Engineer: The target is a TfoX N-terminal domain-containing protein from Actinomycetospora.

Target sequence: MGAEESFEALATEQLAVPGVTRRSMFGRDTLLVDGHPYAFRDGERVTLKHPAAGELVAAGRGVVPVMGSRAMRGWVAVPLGSSSLSGLAELAAAARGHLAS

Starting nanobody, numbered sequentially: QVQLQESGGGLVQAGGSLRLSCAASGSTSYIFKMGWYRQAPGKQRELLASIRSSGRIKYADSVKDRFTISRDNAKNTVYLQINSLKPEDTAVYYCNSRAVRDPFEEIAYWGQGTQVTVSS

Modelled complex:
Amino acid sequence: MGAEESFEALATEQLAVPGVTRRSMFGRDTLLVDGHPYAFRDGERVTLKHPAAGELVAAGRGVVPVMGSRAMRGWVAVPLGSSSLSGLAELAAAARGHLAS
Amino acid sequence: QVQLQESGGGLVQAGGSLRLSCAASGSTSYIFKMGWYRQAPGKQRELLASIRSSGRIKYADSVKDRFTISRDNAKNTVYLQINSLKPEDTAVYYCNSRAVRDPFEEIAYWGQGTQVTVSS
């Protein structure tokens, strides 16, 4: 399953949750909860605003996303094509729950 | 950048009402939440009410039976109706917006505030 198909499946699953919307932001396909972005596609990865981002990176589950020379603290970039939908959905749900409170 | 302008404050007798307005201008398309705070002299600024771009509203417990937040999307304006005012509601009332800018950086904007004074 390619990255595009993987992100589409994730987005479809997330959009079934009340309060989740999808729009383009800064040229990226983005998922939002109550208007607050929590996930976006960046090529072969999905980048998530996650409460355990540092722990996920330390465990080898993803990388710190970098924009230019700036690290995006509190975010983690996770491979789309090599990750299961259930694994991606679990990570996205945690990201969403953190921002909704 | 976002500019916020509060209005609608003033002097009012206890038991009265005011409607505060906050007009947002500039780069408003990535605002995800707007809210009202107040600060009395010598006290910390406290959150009163917020409204997310989805329409979801939250109130502080202390005011949820007297204050109502609403929004006019066409005017990029958020309102706070403040009813049954008491002298302890005397404060500067601030509008706040939370937005995202590239690359997904959260930023907050504040208005200069509007004074509400409740006489007994």
């Amino acid at each position: 399953m390619g990255a595009e198909e993987s992100f589409e499946a994730l987005a479809t699953e997330q959009l079934a949750v009340p309060g989740v919307t999808r729009r383009s932001m800064f040229g990226r396909d983005t998922l939002l909860v109550d208007g607050h972005p929590y996930a976006f596609r960046d090529g072969e990865r999905v980048t998530l605003k996650h409460p355990a981002a540092g722990e996920l990176v330390a465990a080898g589950r993803g990388v710190v996303p970098v924009m230019g020379s700036r690290a995006m603290r509190g975010w983690v970039a996770v491979p789309l094509g090599s990750s299961s939908l259930s694994g991606l959905a679990e990570l996205a749900a945690a990201a969403r729950g953190h921002l909704a409170s | 950048q976002v500019q916020l302008q509060e209005s609608g404050g003033g002097l009012v007798q206890a038991g009265g009402s005011l409607r505060l307005s906050c007009a947002a201008s500039g780069s408003t398309s990535y605002i995800f939440k707007m809210g009202w705070y107040r600060q009395a002299p010598g006290k910390q600024r406290e959150l009163l009410a917020s409204i997310r771009s989805s329409g979801r509203i939250k109130y502080a417990d202390s005011v949820k039976d007297r204050f109502t937040i609403s929004r006019d999307n066409a005017k990029n304006t958020v309102y706070l109706q403040i009813n049954s005012l008491k002298p302890e509601d005397t404060a500067v009332y601030y509008c706040n917006s939370r937005a995202v800018r590239d690359p997904f950086e959260e930023i907050a904007y504040w208005g200069q505030g509007t004074q509400v004074t409740v006489s007994s």

Analyst: The structures and binding effects here are plausible, but all are computed rather than measured.

Engineer: What does p.Asp102Pro/p.Pro103Gly do in the binder's CDR3?

Analyst: It is predicted to be advantageous and becomes the reference. Pro102 rests against target Phe26, as the aspartate did. Position 103 trades packing against target Met67 for a backbone hydrogen bond to target Arg70. Glycine's flexibility may allow that bond, though the substitutions are not separated.

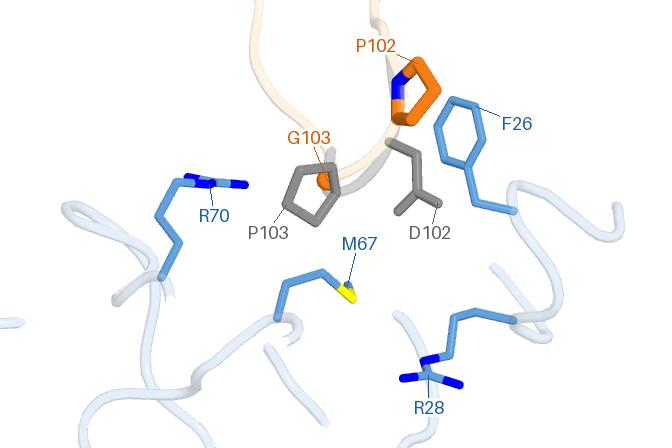
The p.Asp102Pro/p.Pro103Gly sites, old side chains in gray and new in orange, with target Phe26, Met67 and Arg70 in blue. Only one of the repeated predictions is pictured each time, with dashes for its possible hydrogen bonds; the text counts only contacts that most of the models share.

Engineer: What about p.Arg52Ser/p.Ser54Ala/p.Phe104Arg/p.Glu106Tyr?

Analyst: That is predicted to be severely damaging, with no reliable pose. In the reference, binder Arg52 and Ser54 touch target Asp34, Glu106 pairs with target Lys49, and Phe104 occupies a largely hydrophobic pocket including target Met25, Phe26, Phe40 and Trp75. Burying a charged arginine there is probably costly.

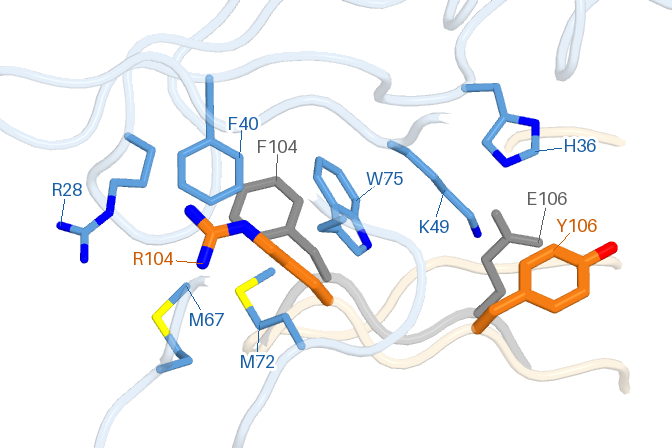
The p.Phe104Arg/p.Glu106Tyr sites, laid onto the earlier pose, with target Phe40, Lys49 and Trp75.

Engineer: And p.Phe32Glu/p.Pro102Leu?

Analyst: The pair is predicted to be strongly damaging. In CDR1, Glu32 gains a salt bridge to target Arg23 but gives up the ring's packing against target His36. Leu102 adds contact with target Met67, while binder Ser54 leaves target Asp34. The new contacts apparently do not make up for those losses.

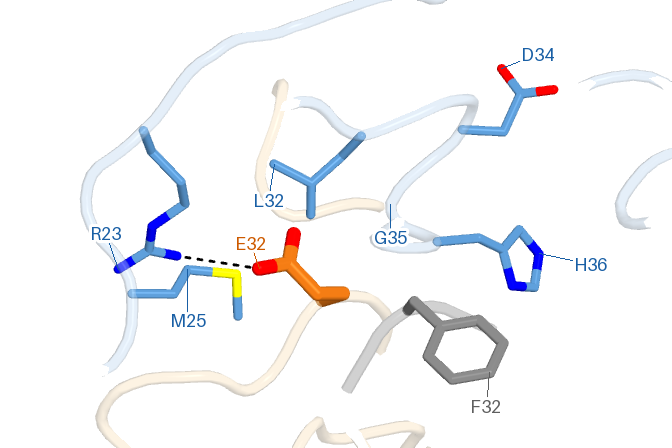
The p.Phe32Glu site with target Arg23, Gly35 and His36.

Engineer: How does p.Phe32Trp/p.Phe104Leu fare?

Analyst: It is predicted to be highly damaging. Trp32 keeps the contacts with target Gly35 and His36, but Leu104 no longer reaches target Met25, Arg28 or Met67. Binder Glu106 also loses its salt bridge. Leucine is hydrophobic, but probably too small to fill this pocket.

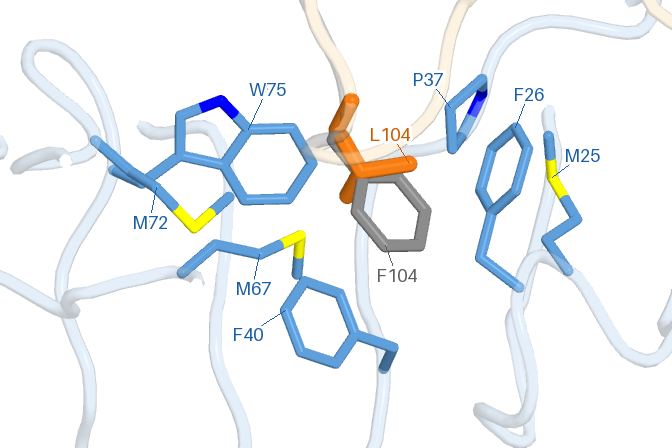
The p.Phe104Leu site among target Met25, Phe40, Met67 and Trp75.

Engineer: What happens with p.Phe32Trp/p.Arg101Glu/p.Pro102Glu/p.Phe104Trp?

Analyst: This variant is predicted to be advantageous and is carried forward whole. Trp104 keeps most pocket contacts, reaching target Thr30 in place of Met67, so its larger ring may fit better. Trp32 stays against target His36, Glu102 against target Phe26, and position 101 remains peripheral. Binder Tyr30 leaves target Phe26 for Leu32 and Gly35, hydrogen bonding to the latter's backbone. No single substitution can take the credit.

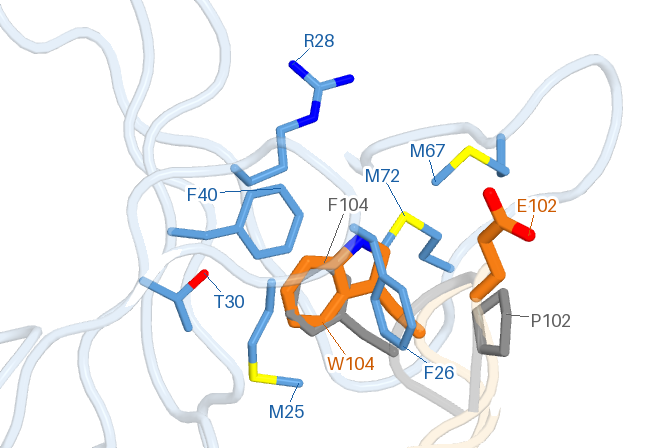
The p.Pro102Glu/p.Phe104Trp sites with target Phe26, Thr30 and Phe40.

Engineer: From there, what about p.Ser54Asn/p.Trp104Leu/p.Glu106Leu?

Analyst: It is predicted to be severely damaging, and the binder cannot be placed with confidence. It replaces the pocket's tryptophan along with residues that hydrogen bond to target Asp34 and His36. An underfilled pocket is again a plausible contributor.

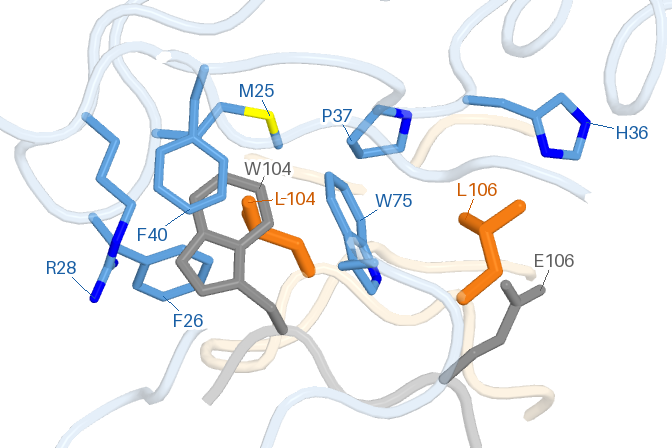
The p.Trp104Leu/p.Glu106Leu sites with target His36, Phe40 and Trp75.

Engineer: And p.Ser53Val/p.Val100Tyr/p.Glu105Ser?

Analyst: Together they are predicted to be advantageous, giving a new reference. Where Val100 touched only target Pro37, Tyr100 also meets target Phe26, His36 and Trp75. It hydrogen bonds to His36, while binder Glu106 stops doing so. Val53 settles against target Gly35, and Ser105 bonds to target Arg70, which glutamate only grazed. Fuller packing and the new bonds may all contribute.

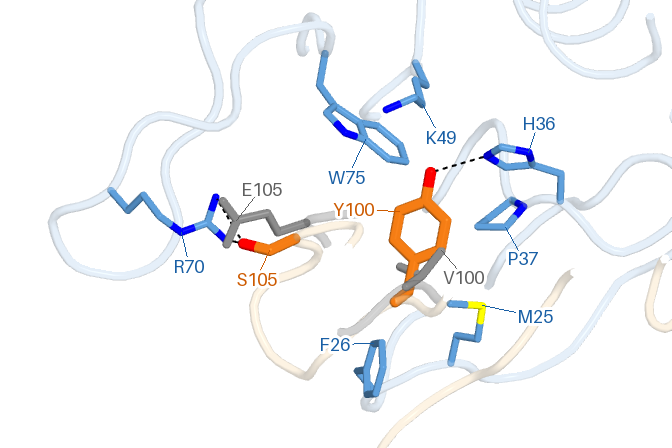
The p.Val100Tyr/p.Glu105Ser sites with target Phe26, His36, Arg70 and Trp75.

Engineer: What if the phenylalanines return, with p.Trp32Phe/p.Trp104Phe?

Analyst: The reversal is predicted to be strongly damaging. Phe32 still meets target His36, and Phe104 loses only target Thr30, but binder Tyr30 slips away from target Leu32 and Gly35. At least one tryptophan seems important, perhaps partly for positioning CDR1.

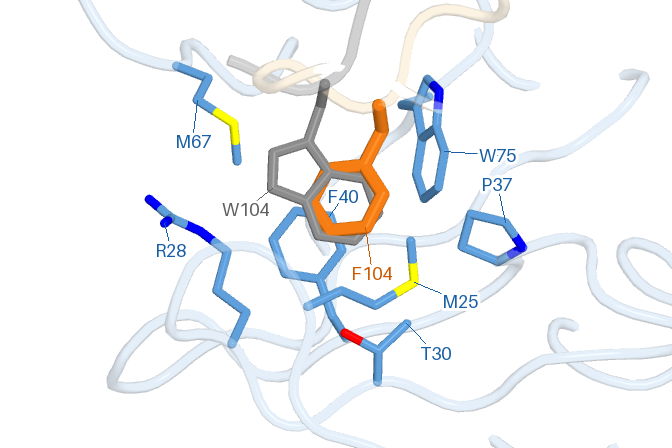
The p.Trp104Phe site among target Thr30, Phe40 and Trp75.

Engineer: How about p.Ser54Arg/p.Glu102Tyr/p.Gly103Thr?

Analyst: That is predicted to be very damaging. Arg54 reaches target Gly19 but lacks serine's bond to the target Asp34 backbone. Tyr102 merely preserves contact with target Phe26, and Thr103 loses the backbone bond to target Arg70. A branched residue may not suit the turn that glycine allows.

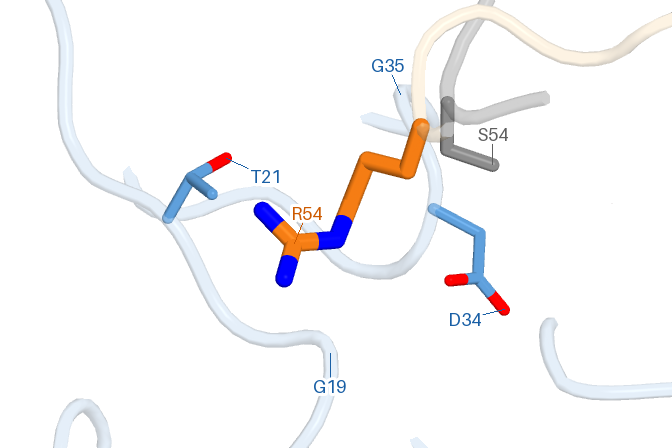
The p.Ser54Arg site with target Gly19 and Asp34.

Engineer: What does p.Tyr30Pro/p.Glu102Met/p.Ser105Thr do?

Analyst: It is predicted to be highly damaging. Pro30 retains packing with target Arg23, Met25 and Leu32 but loses the hydrogen bond to target Gly35. Met102 stays against target Phe26, while Thr105 only brushes target Arg70. The missing polar contacts may explain the decline.

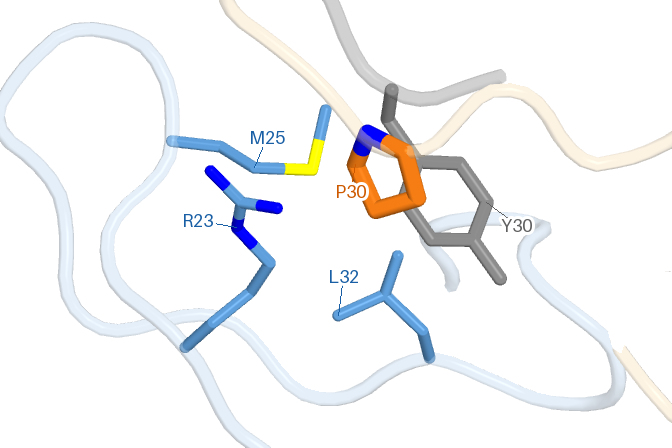
The p.Tyr30Pro site, with the old binder laid onto the new pose, beside target Arg23, Met25 and Leu32.

Engineer: And p.Arg52Gln/p.Val53Thr/p.Tyr100Phe?

Analyst: These are predicted to be severely damaging, leaving no dependable pose. In the reference, Arg52 bonds to the target backbone at Val33, Leu99 and Ser101, a span that glutamine probably cannot cover. Phe100 also lacks the hydroxyl that likely bonds to target His36, and Thr53 makes a packing residue more polar.

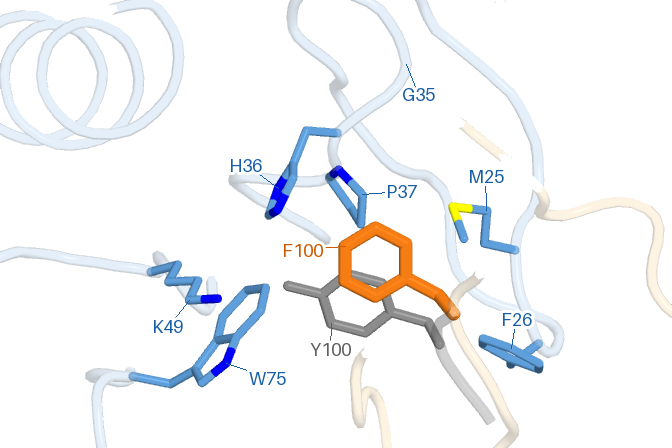
The p.Tyr100Phe site with target Phe26, His36 and Pro37.

Engineer: What about p.Thr28Ile/p.Ser54Asn/p.Ser105Lys?

Analyst: The variant is predicted to be strongly damaging. Binder position 28 hardly participates before or after, and Asn54 still bonds to target Asp34. Lys105 loses the bond to target Arg70, possibly through its length or charge repulsion, and binder Tyr30 disengages from target Gly35.

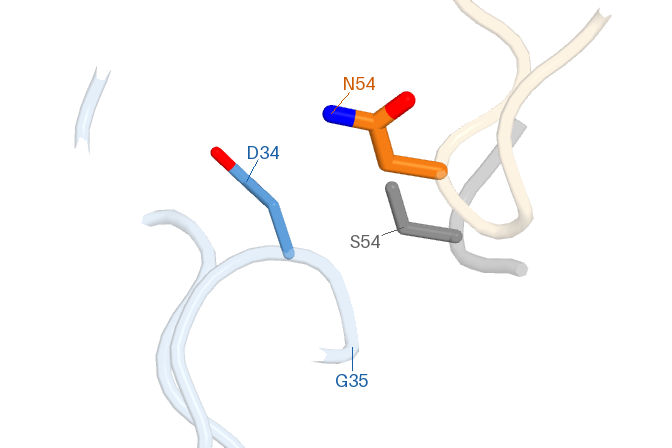
The p.Ser54Asn site beside target Asp34 and Gly35.

Engineer: How does p.Tyr30Asp/p.Arg56Tyr/p.Tyr100Asp/p.Gly103Glu compare?

Analyst: It is predicted to be severely damaging, and no trustworthy complex emerges. Small charged aspartates replace broadly packed tyrosines, the arginine that pairs with target Asp34 is gone, and CDR3 loses its glycine. Any of these could be responsible.

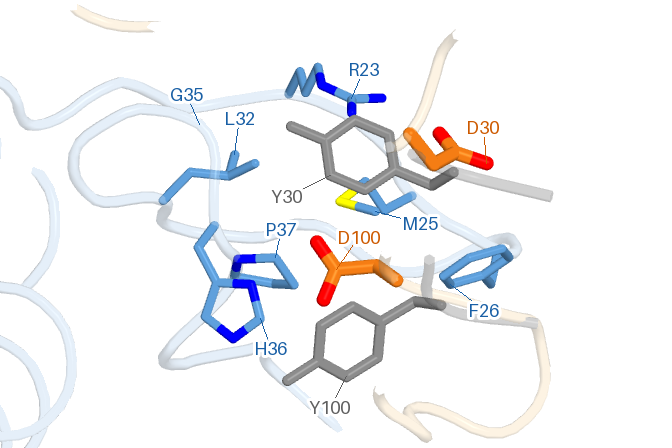
The p.Tyr30Asp/p.Tyr100Asp sites with target Met25, Leu32, His36 and Pro37.

Engineer: And p.Thr28Ile/p.Tyr30Lys/p.Ser105Arg?

Analyst: This combination is predicted to be very damaging. Lys30 touches only target Phe26, abandoning tyrosine's patch, and Ile28 makes no lasting contact. Arg105 replaces serine's hydrogen bond with a positive charge beside target Arg70, which is probably repulsive.

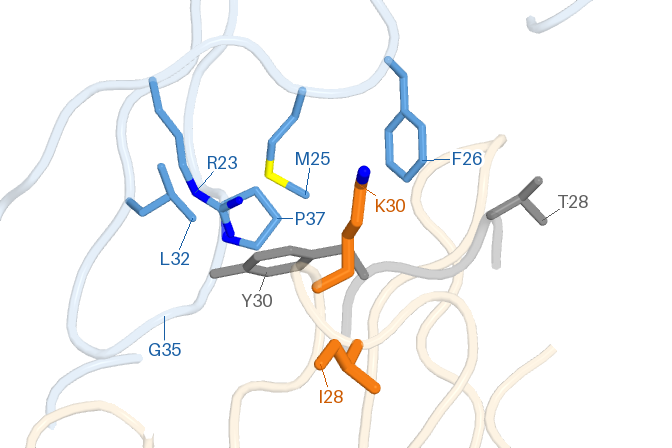
The p.Thr28Ile/p.Tyr30Lys sites with target Phe26, Leu32 and Gly35.

Engineer: What comes of p.Tyr30Trp/p.Trp32Glu/p.Glu101Ile?

Analyst: It is predicted to be severely damaging, with a pose too uncertain to interpret. Binder Glu101 is peripheral in the reference, so suspicion falls on CDR1. Glu32 again removes the ring beside target His36, and Trp30 may not reproduce tyrosine's bond to target Gly35.

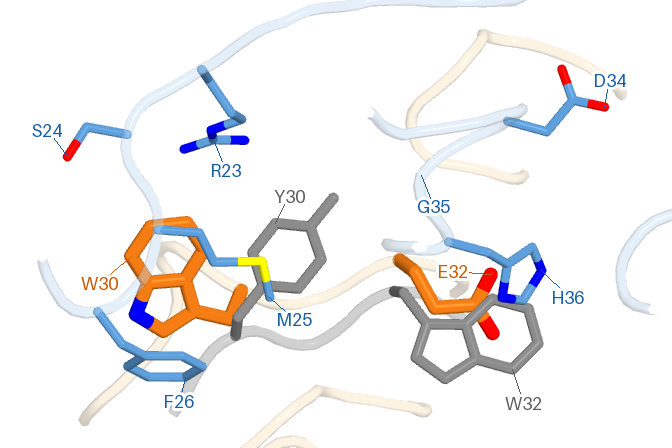
The p.Tyr30Trp/p.Trp32Glu sites with target Arg23, Gly35 and His36.

Engineer: What about p.Tyr100Trp/p.Ser105Gln?

Analyst: The pair is predicted to be strongly damaging. Trp100 gains target Met25 and a bond to the target Gly35 backbone, but loses target Phe26, Trp75 and the His36 hydrogen bond. Gln105 scarcely meets target Arg70. Larger side chains seem to fit less well at one or both sites.

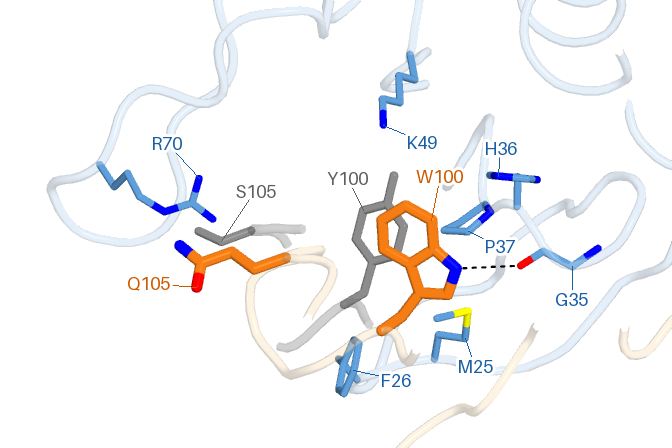
The p.Tyr100Trp/p.Ser105Gln sites with target Met25, Gly35, His36 and Arg70.

Engineer: And p.Thr28Ile/p.Arg52Asn/p.Arg56Leu/p.Glu102Trp?

Analyst: That is predicted to be highly damaging. Asn52 bonds only to target Ser101, and Leu56 loses both the salt bridge to target Asp34 and the bond to the target Ala100 backbone. Trp102 adds target Met67, while Ile28 stays uninvolved. The long, positive CDR2 side chains probably matter more than that extra packing.

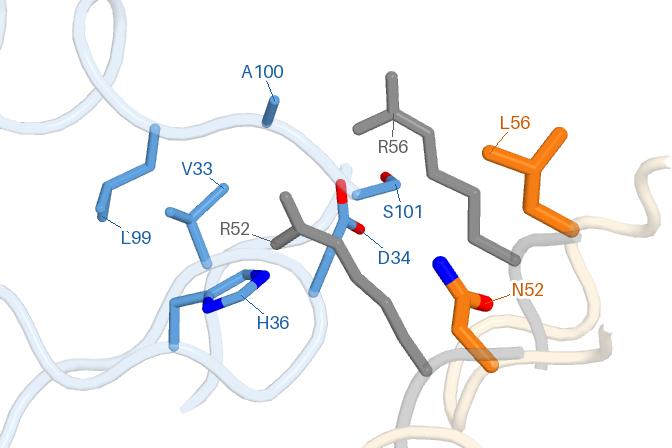
The p.Arg52Asn/p.Arg56Leu sites with target Asp34, Ala100 and Ser101.

Engineer: How does p.Arg52Pro/p.Ser54Ala/p.Arg56Tyr/p.Glu101Gln fare?

Analyst: It is predicted to be very damaging. Neither Pro52 nor Tyr56 keeps a stable contact, and Ala54 touches target Asp34 without hydrogen bonding. Gln101 remains marginal, so the loss of CDR2's polar network is the likely cause.

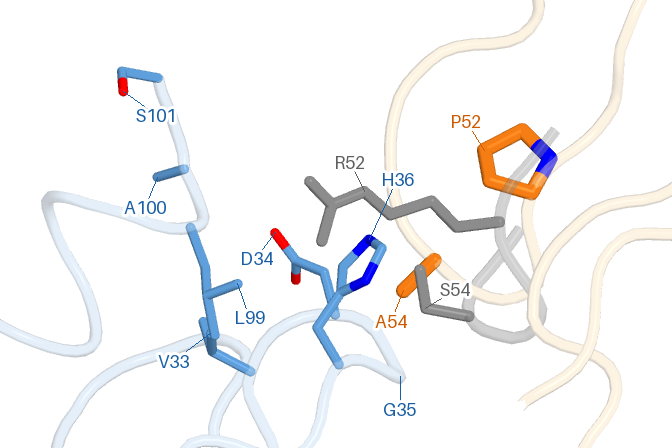
The p.Arg52Pro/p.Ser54Ala sites with target Val33, Asp34 and Leu99.

Engineer: And p.Val53Phe/p.Ser54Tyr/p.Arg56Val/p.Ser105Glu?

Analyst: This is predicted to be damaging, though less heavily. Phe53 leaves target Gly35, Val56 cannot form the salt bridge, and Glu105 hardly engages target Arg70 despite its opposite charge. Tyr54 loses serine's hydrogen bond but lies against target Thr21, Asp34 and Gly35, which may partly compensate.

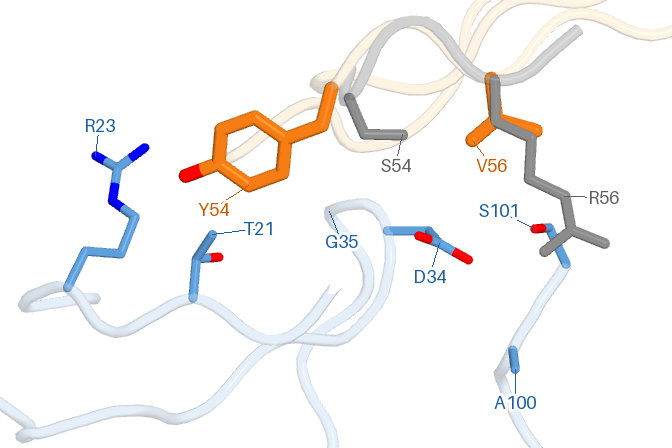
The p.Ser54Tyr/p.Arg56Val sites with target Thr21, Asp34 and Gly35.

Engineer: Which design comes out best overall?

Analyst: The reference carrying p.Phe32Trp/p.Ser53Val/p.Val100Tyr/p.Arg101Glu/p.Asp102Glu/p.Pro103Gly/p.Phe104Trp/p.Glu105Ser. Relative to the start, this set is predicted to be strongly advantageous, with a confidently modelled interface.

Its sequence: QVQLQESGGGLVQAGGSLRLSCAASGSTSYIWKMGWYRQAPGKQRELLASIRVSGRIKYADSVKDRFTISRDNAKNTVYLQINSLKPEDTAVYYCNSRAYEEGWSEIAYWGQGTQVTVSS

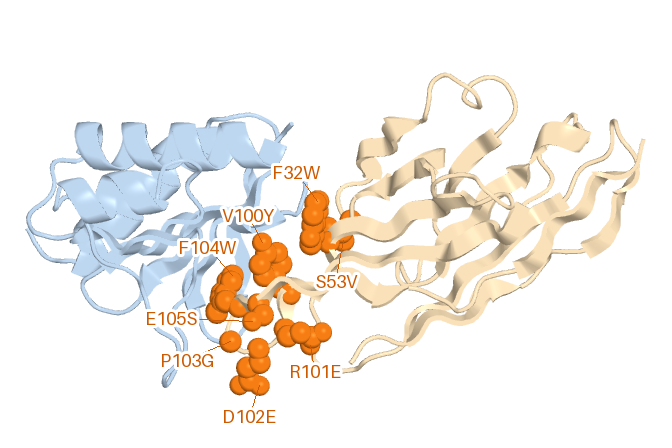
The whole final complex, with the target pale blue, the binder pale orange and side chains that differ from the start as orange spheres.

Engineer: So what does this target want from a binder?

Analyst: The predictions favor aromatic packing supported by well-placed hydrogen bonds, although every variant changes several residues, so individual roles are inferred. In CDR3, they favor tryptophan at 104 for the hydrophobic pocket, tyrosine at 100 to pack and bond against target His36, and small Gly103 and Ser105 beside target Arg70. In CDR1, they favor Tyr30 reaching the target Gly35 backbone and an aromatic ring at 32. In CDR2, they favor Arg52 and Arg56, supported by Val53 and Ser54, around target Asp34 and the target's C-terminal backbone.

They disfavor leucine or arginine in the pocket, charged replacements for the interface aromatics, positive charge beside target Arg70, and giving up CDR2's hydrogen bonds and salt bridge for extra bulk.